Side-chain recognition between a nanobody and SurA

An arginine on a helix of the bacterial chaperone SurA meets aromatic and acidic side chains of the nanobody considered here. Arginine can accommodate both, since it carries a flat, charged tip on a hydrocarbon stem. Every structure and effect described is computed, not measured.

Target sequence: MPAPRARRKAPLWLACGLLPAALGIALGSGVTAHAAPPPPAPAVEEGRVVDRVVAVIEGQVLTQSELEMEARVALIQRGAVQAAALPLDEQTLRGALELSINQRLQVLSADRLQAFPAEPAEVEARLDAVRARLGGEVALQRFLDRHGVDRDALEAVLARGLRAERILDSRVRLKAQVSEAEVRHHYDAHRDLYPGEFDQAARTAIREELVRARYGELAAQALAEVRRSAQVRRVAPFAREARR

Starting nanobody: EVQLVESGGGLVQAGGSLRLFCAASGFTLKLAQVAWLRQAPGKRREWVAYIESGKFIAYADSVRDRFTISRDNAKNTVSLQMNSLKPEDTAIYFCAANRYYTGNGIFDLEKFDHWGQGTQVTVSS

Modelled complex:
């Protein structure tokens, strides 16, 4: 898995283009030469061998290898480090697919708004957490090598998750706020839970709980709305079963 | 008050089954991330099983073919069906939750902020 990122600010296909492609010299003749050599050896089979299409999400292809990497990262982030190192069963892949669909739909929304870029420091903080859960830099590199994941791909997965969270937050945070009247009503209706006076500490605690509950409901509604209008084609057999 | 309460523990013969329940009060588990963890005597607490609202479910390798986590939204509970129990499964089992997205809007998938007191499972040989 080469890391071609370093390449090409200088766009240029020029230099190494002393390849036979510079044979554009043959332009003028054109004719001939259709004594076609056999097709080149299948230098590209490497990529083909390991990837299958799992789903198409608003026109974006999700491959098996991408989903597996996302599933392993999700397991690590949830503390299931041992499971992340093992072969992934279809139940895990189905769950990861639902997470991936949600994240990709949110990121497409953020891209349309030209908003919520992942800041490098935030991505690095998430990478640091993954590294720590795996047991340090040596363990992280061993994980990447074992699963054929380069560090840029891992960072892209982390950045996508970060962006998905921020766009969802931007849609619901202000709507999740509650009024003083709502806080008072909750206190009055639940005096058994709040036996003390309606002081500032009680108001703060009640507000935090009501905001948290409202936030969760609004977040679920926002995700459901985005999914209802989304074009998602489930290609792999296990992905079609996730619809049940 | 926000609480998680485990139940269903007990003594069982090796090869037997138990079903643990985690009931929440003061918040709903429907949108929460819920995990089962366990701590055997003299050992560190270890992760066992996980479920979240998007149907993402995962198991530790040691229990993967024997335990099943499930959610009952109507009863506001998460359960852990434990089959083919082994003496090594003897532990205090804890339910933990990361409630849905916090009021500050940041998902903290790595932090479980509510824990039950635990229920003892003892598997005799």
């Amino acid at each position: 898995m080469p890391a071609p990122r370093a390449r090409r600010k200088a766009p240029l296909w020029l230099a190494c283009g002393l390849l036979p492609a510079a044979l554009g010299i043959a332009l003028g003749s054109g004719v001939t030469a259709h004594a076609a050599p056999p097709p080149p050896a299948p230098a590209v089979e490497e990529g083909r061998v390991v990837d299958r299409v799992v789903a198409v999400i608003e026109g974006q292809v999700l491959t098996q290898s991408e989903l597996e990497m996302e599933a392993r990262v999700a397991l690590i982030q949830r503390g299931a480090v041992q499971a992340a190192a093992l072969p992934l069963d279809e139940q895990t892949l189905r769950g990861a697919l639902e997470l991936s669909i949600n994240q990709r739909l949110q990121v497409l929304s953020a891209d349309r708004l030209q908003a919520f870029p992942a800041e490098p420091a935030e991505v690095e903080a998430r990478l640091d957490a993954v590294r720590a859960r795996l047991g340090g830099e040596v363990a992280l590199q061993r994980f990447l090598d074992r699963h054929g994941v380069d560090r840029d791909a891992l960072e892209a997965v982390l950045a996508r998750g970060l962006r998905a969270e921020r766009i969802l937050d931007s849609r619901v945070r202000l709507k999740a706020q509650v009024s003083e009247a709502e806080v008072r009503h909750h206190y009055d209706a639940h005096r058994d839970l709040y036996p003390g006076e309606f002081d500032q500490a009680a108001r703060t605690a009640i507000r935090e709980e009501l905001v948290r509950a409202r936030y969760g409901e609004l977040a679920a509604q926002a995700l459901a709305e985005v999914r209802r209008s989304a074009q998602v084609r489930r290609v792999a057999p296990f992905a079609r079963e996730a619809r049940r | 008050e926000v609480q998680l309460v485990e139940s269903g523990g007990g003594l069982v013969q090796a090869g037997g089954s138990l079903r643990l329940f985690c009931a929440a009060s003061g918040f709903t588990l429907k949108l929460a991330q819920v995990a089962w963890l366990r701590q055997a005597p003299g050992k560190r607490r270890e992760w066992v099983a996980y479920i979240e609202s998007g149907k993402f479910i995962a198991y530790a390798d040691s229990v993967r073919d024997r335990f099943t986590i499930s959610r009952d939204n109507a009863k506001n509970t998460v359960s852990l069906q434990m089959n083919s129990l082994k003496p090594e499964d003897t532990a205090i089992y804890f339910c933990a939750a990361n409630r849905y997205y916090t009021g500050n809007g940041i998902f903290d998938l790595e932090k479980f902020d509510h824990w039950g007191q635990g229920t003892q499972v003892t598997v005799s040989s």

Numbering is sequential along each chain. That arginine, SurA's R78, lies against Y50, E52 and F56 of the binder's CDR2 loop, while CDR3 reaches the target helix bearing E209 and R212. Each mutant is compared with the baseline, the best design up to that point.

The predicted consequence of F107P, in CDR3, is stronger binding. The phenylalanine has no steady partner, and proline only grazes target Q77 and R78, but the pose shifts and binder I106 and L109 settle against R78. Proline may help by shaping the loop so that its neighbours can pack. This mutant becomes the baseline.

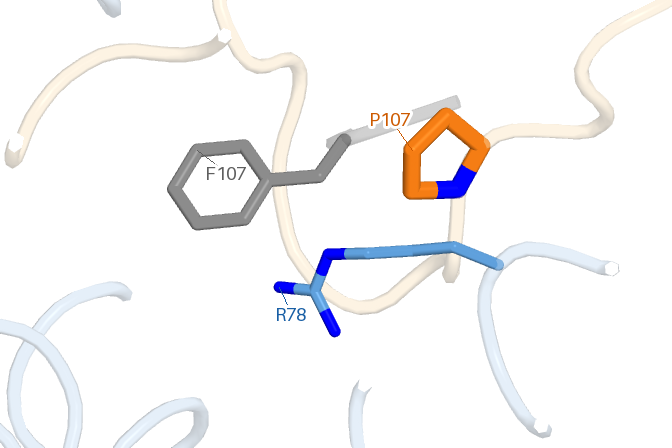
F107P beside target R78, with the old side chain gray, the new one orange and target residues blue. Dashes in these pictures mark polar contacts in a single prediction; the text follows the consensus of the predictions, so the two can differ.

As a result of F56Y, in CDR2, much of the predicted affinity is lost. Phenylalanine lies among target A74, L75, R78, G95, A96 and L99, whereas the tyrosine mutant cannot be placed reliably. This largely nonpolar pocket probably offers a hydroxyl neither room nor a good partner. F56 stays.

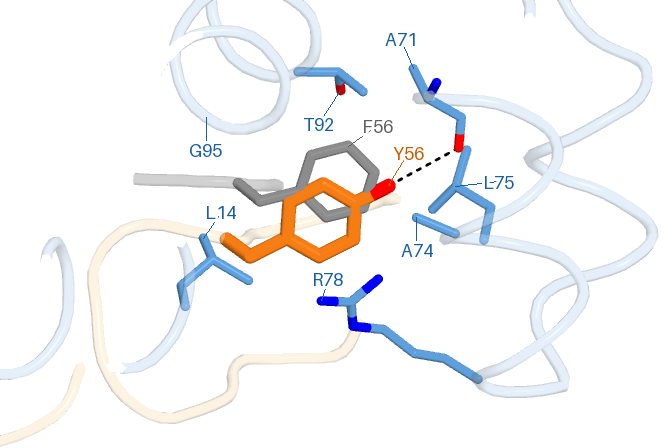
F56Y among target A71, A74, L75, R78, T92 and G95.

Judged against the baseline, N104L in CDR3 has a firmer modelled hold. Asparagine only skims target R126, E165 and D169. In a shifted pose, leucine nestles against target N102, Q103, A164, L168 and L223, which suggests that covering this partly hydrophobic patch pays. Binder T102 also gains target Y215, although binder F56 leaves L99 and binder I106 leaves R78. The edit is carried forward.

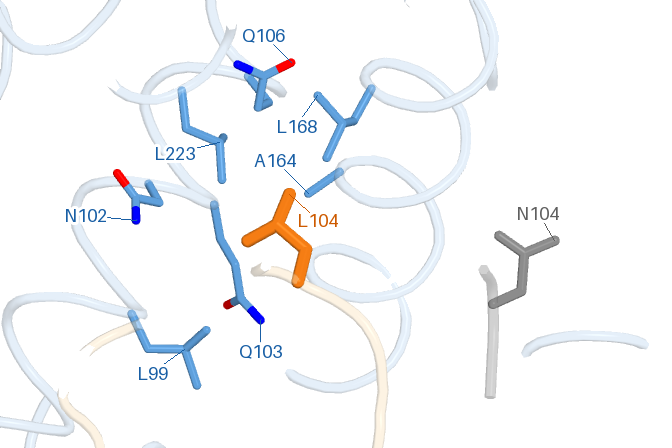
N104L with target N102, Q103, A164, L168 and L223.

With F56W, the binder is expected to grip SurA far worse. Tryptophan keeps the phenylalanine's partners and adds target A71, but the pose moves and the binder's framework R64 loses its hydrogen bond to the backbone of target P87. The larger ring may fit only by displacing the binder, so additional contact need not mean a better fit. The edit is dropped.

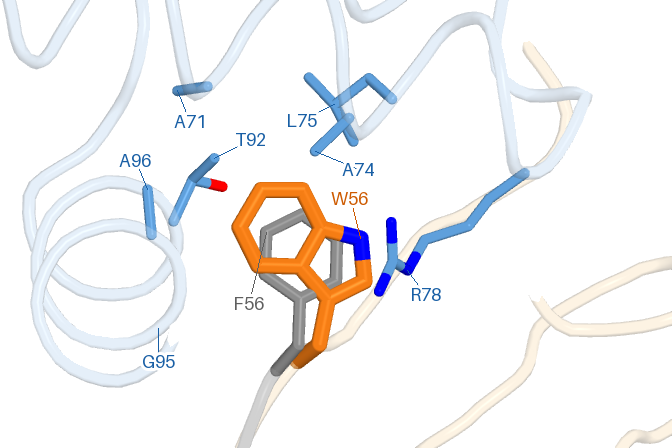
F56W among target A71, A74, L75, R78, G95 and A96.

For G54R/Y100K, predicted affinity is far lower than the baseline's. Beforehand, G54 in CDR2 brushes target E98, and Y100 in CDR3 lies along target E209, R212 and A213, hydrogen-bonding to E209. Afterwards, no dependable pose emerges. Lost ring packing or added positive charge near R212 could be responsible, but the two edits cannot be separated. Neither is kept.

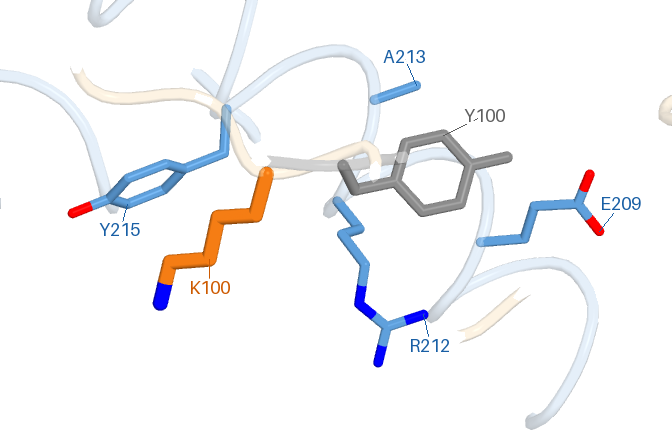
Y100K beside target E209, R212, A213 and Y215.

Y50A, in CDR2, comes out far worse than the baseline in the computation. Tyrosine rests against target R78, and with alanine the binder's placement becomes uncertain. A broad ring plausibly supports the arginine in a way that a methyl group cannot. Y50 stays.

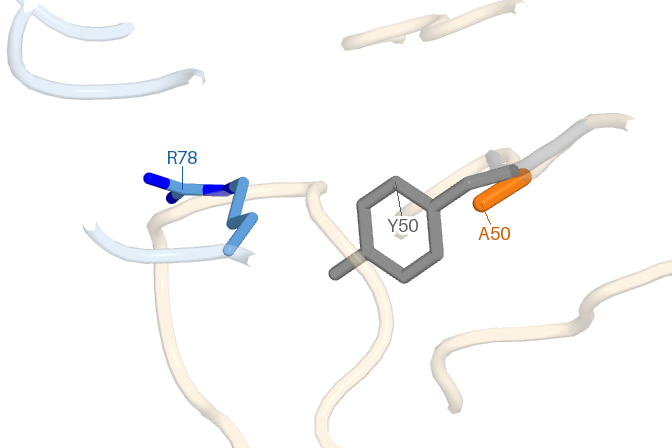
Y50A beside target R78.

The expected consequence of G54T/L104V is strengthened binding. Threonine rests on target E98, which glycine hardly reaches. Valine retains target N102, A164, L168 and L223, adds E165, and exchanges packing on Q103 for a backbone hydrogen bond.

As the pose shifts, binder T102 gains target L168 and A219, and binder R99 replaces Y100 against target A213, while binder R64 releases target L86 and P87. The compact, branched side chains may seat both loops more snugly, though neither can be credited alone. Both enter the baseline.

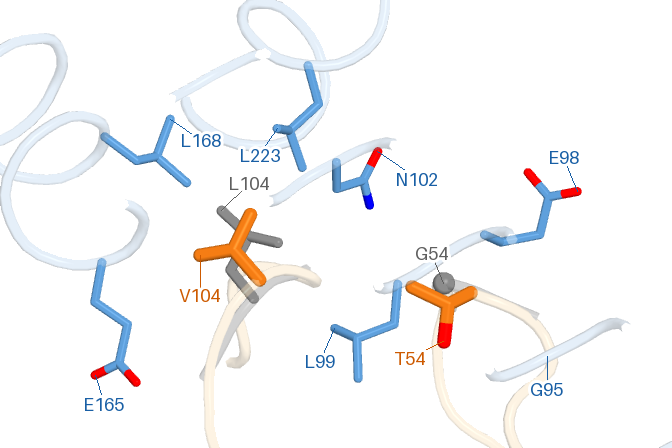
G54T/L104V with target E98, N102, E165, L168 and L223.

As a result of E52V, in CDR2, computed affinity falls steeply. Glutamate lies against target R78 and forms a salt bridge with it, while the valine mutant finds no convincing pose. The likely cost is the loss of the arginine's countercharge, which a nonpolar side chain cannot supply. E52 is retained.

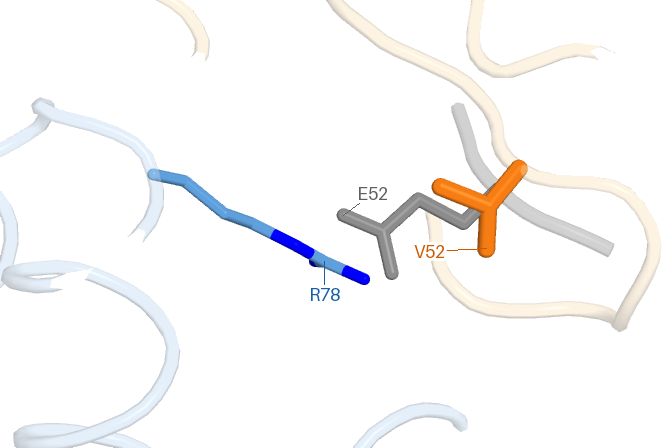
E52V beside target R78.

Against the baseline, the predicted hold of A58V, in CDR2, is about the same. Alanine lightly touches target A80, and valine reaches R78. Binder N98 gains a hydrogen bond to target R212, while binder E1 leaves target L193. The position appears to tolerate a little more bulk without profiting from it, and the baseline keeps alanine.

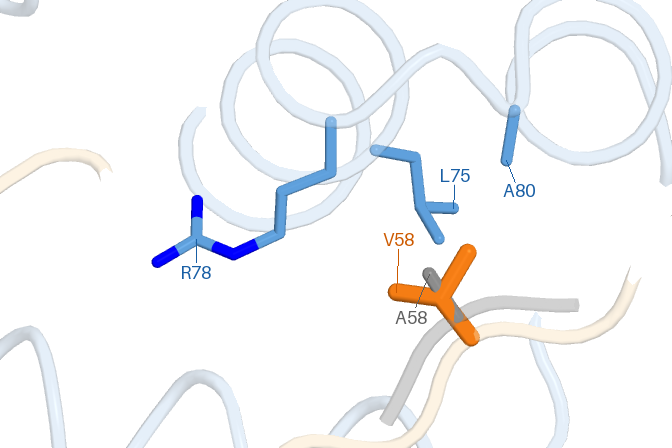
A58V near target L75, R78 and A80.

With T54L/R99N, the modelled grip is much poorer. Leucine still meets target E98, and asparagine in CDR3 still meets A213, but the salt bridge to target E209 disappears. The shifted pose adds some packing elsewhere, yet breaks the hydrogen bonds from binder Y101 to target R78 and from binder G103 to target N102. The missing charge pair is a plausible cause, although leucine may contribute. Both edits are discarded.

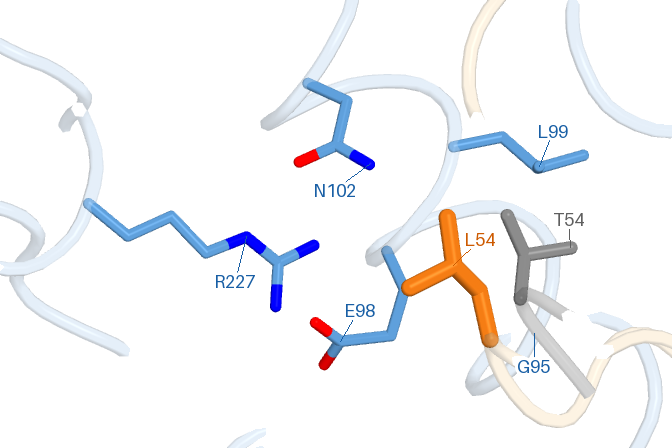
T54L near target G95, E98, L99, N102 and R227.

For T54N/G105D, expected affinity is much lower. Asparagine only skirts target E98 and its neighbours, where threonine packs. In CDR3, glycine's backbone hydrogen bond to target R78 gives way to glancing contact between aspartate and target R78 and E165, and binder G103 loses its bond to target N102. Aspartate may distort the loop or be repelled by E165, but its effect is not isolated. The baseline stands.

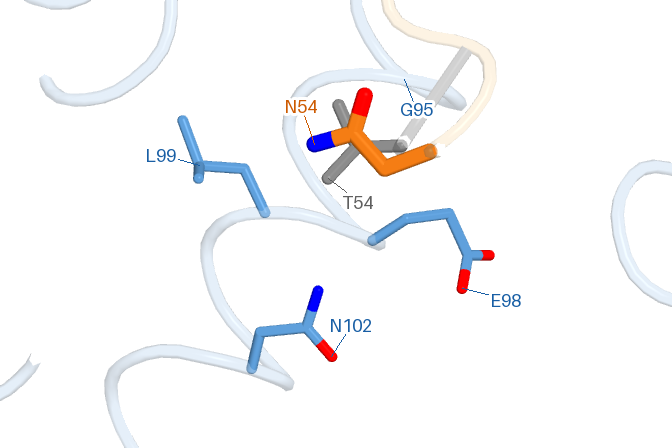
T54N near target G95, E98, L99 and N102.

F56K/D113L ranks far below the baseline in the prediction. D113L removes a CDR3 negative charge close to target E209, which in principle relieves repulsion. F56K, however, puts a charged chain in place of the ring beside target A74, L75 and R78, and no trustworthy pose results. The other mutants at position 56 make lysine the likelier cause. Neither edit is adopted.

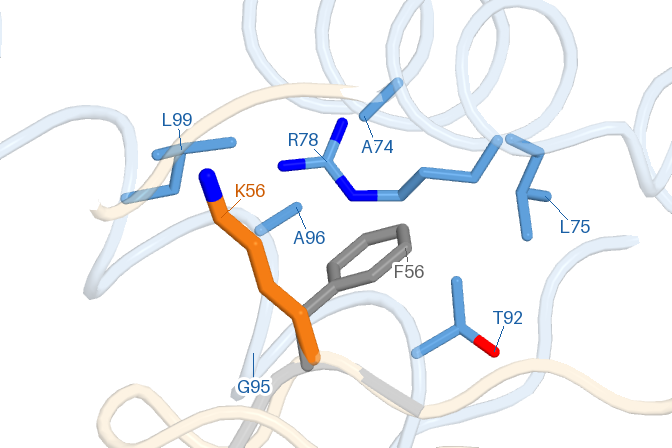
F56K among target A74, L75, R78, G95, A96 and L99.

The computed consequence of G103R, in CDR3, is greatly weakened binding. Glycine makes a backbone hydrogen bond to target N102, whereas arginine merely brushes target E165 and Y215. The pose moves, and despite some new packing, binder T54 and Y100 lose target E98 and R212, respectively. Glycine's small size or flexibility probably lets the backbone approach closely. G103 stays.

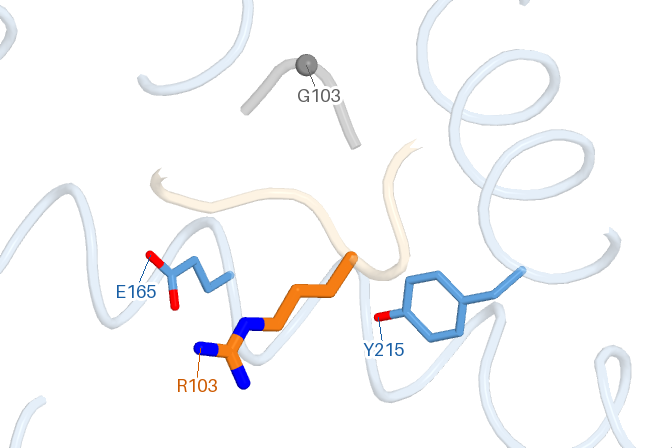
G103R near target E165 and Y215.

As a result of G103P/V104L, predicted affinity drops sharply. Proline packs against target A219, A220 and L223, and leucine keeps most of valine's partners, but the backbone hydrogen bonds to target N102 and Q103 vanish as the pose shifts. Because leucine serves well in an earlier baseline, suspicion falls on proline, which restricts the backbone and lacks an amide hydrogen. The pair is set aside.

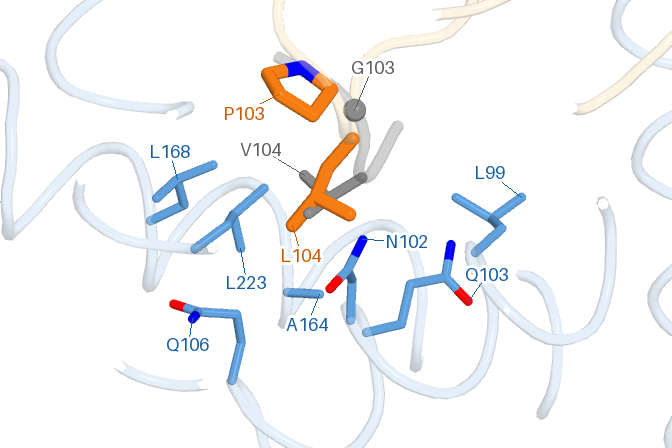
G103P/V104L with target N102, Q103, A164, L168 and L223.

Compared with the baseline, F56N has a far looser modelled hold. The ring that lies against target A74, L75, R78, G95 and A96 is gone, and the complex has no well-defined arrangement. Asparagine is presumably too small and polar for this pocket. The edit is not kept.

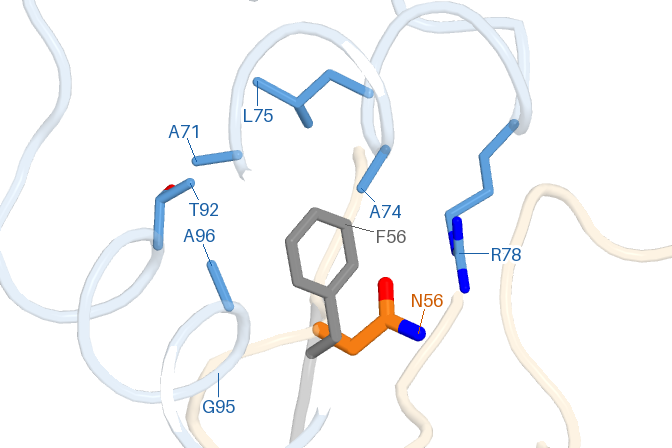
F56N among target A71, A74, L75, R78, G95 and A96.

The best design overall carries G54T/N104V/F107P relative to the start. It is predicted to bind far better than the starting nanobody, with a confidently modelled interface.

Final nanobody: EVQLVESGGGLVQAGGSLRLFCAASGFTLKLAQVAWLRQAPGKRREWVAYIESTKFIAYADSVRDRFTISRDNAKNTVSLQMNSLKPEDTAIYFCAANRYYTGVGIPDLEKFDHWGQGTQVTVSS

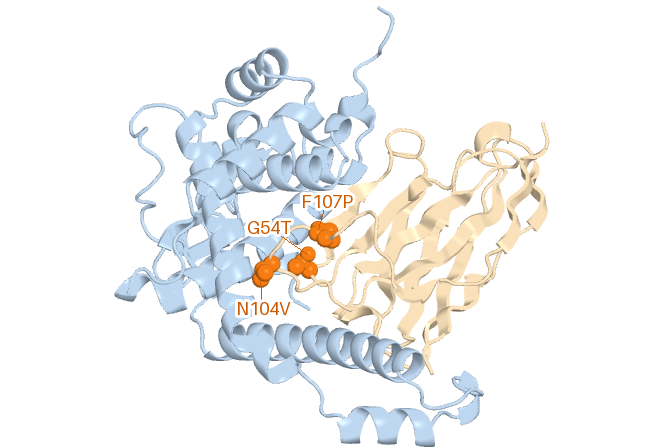
The final complex, with SurA pale blue, the binder pale orange and the side chains that differ from the start as orange spheres.

The predictions favor a binder that surrounds SurA's R78, with an aromatic ring at position 50, a carboxylate at 52 and phenylalanine at 56 in the adjoining pocket. In CDR3 they favor proline at 107, an aliphatic side chain at 104 facing target L168 and L223, and glycine at 103. Support for threonine at 54, arginine at 99, tyrosine at 100 and glycine at 105 comes only from paired edits and is less certain.

They disfavor larger, more polar or charged replacements for binder F56, removal of the ring or acid that meets target R78, and CDR3 substitutions that trade backbone hydrogen bonds for side-chain bulk.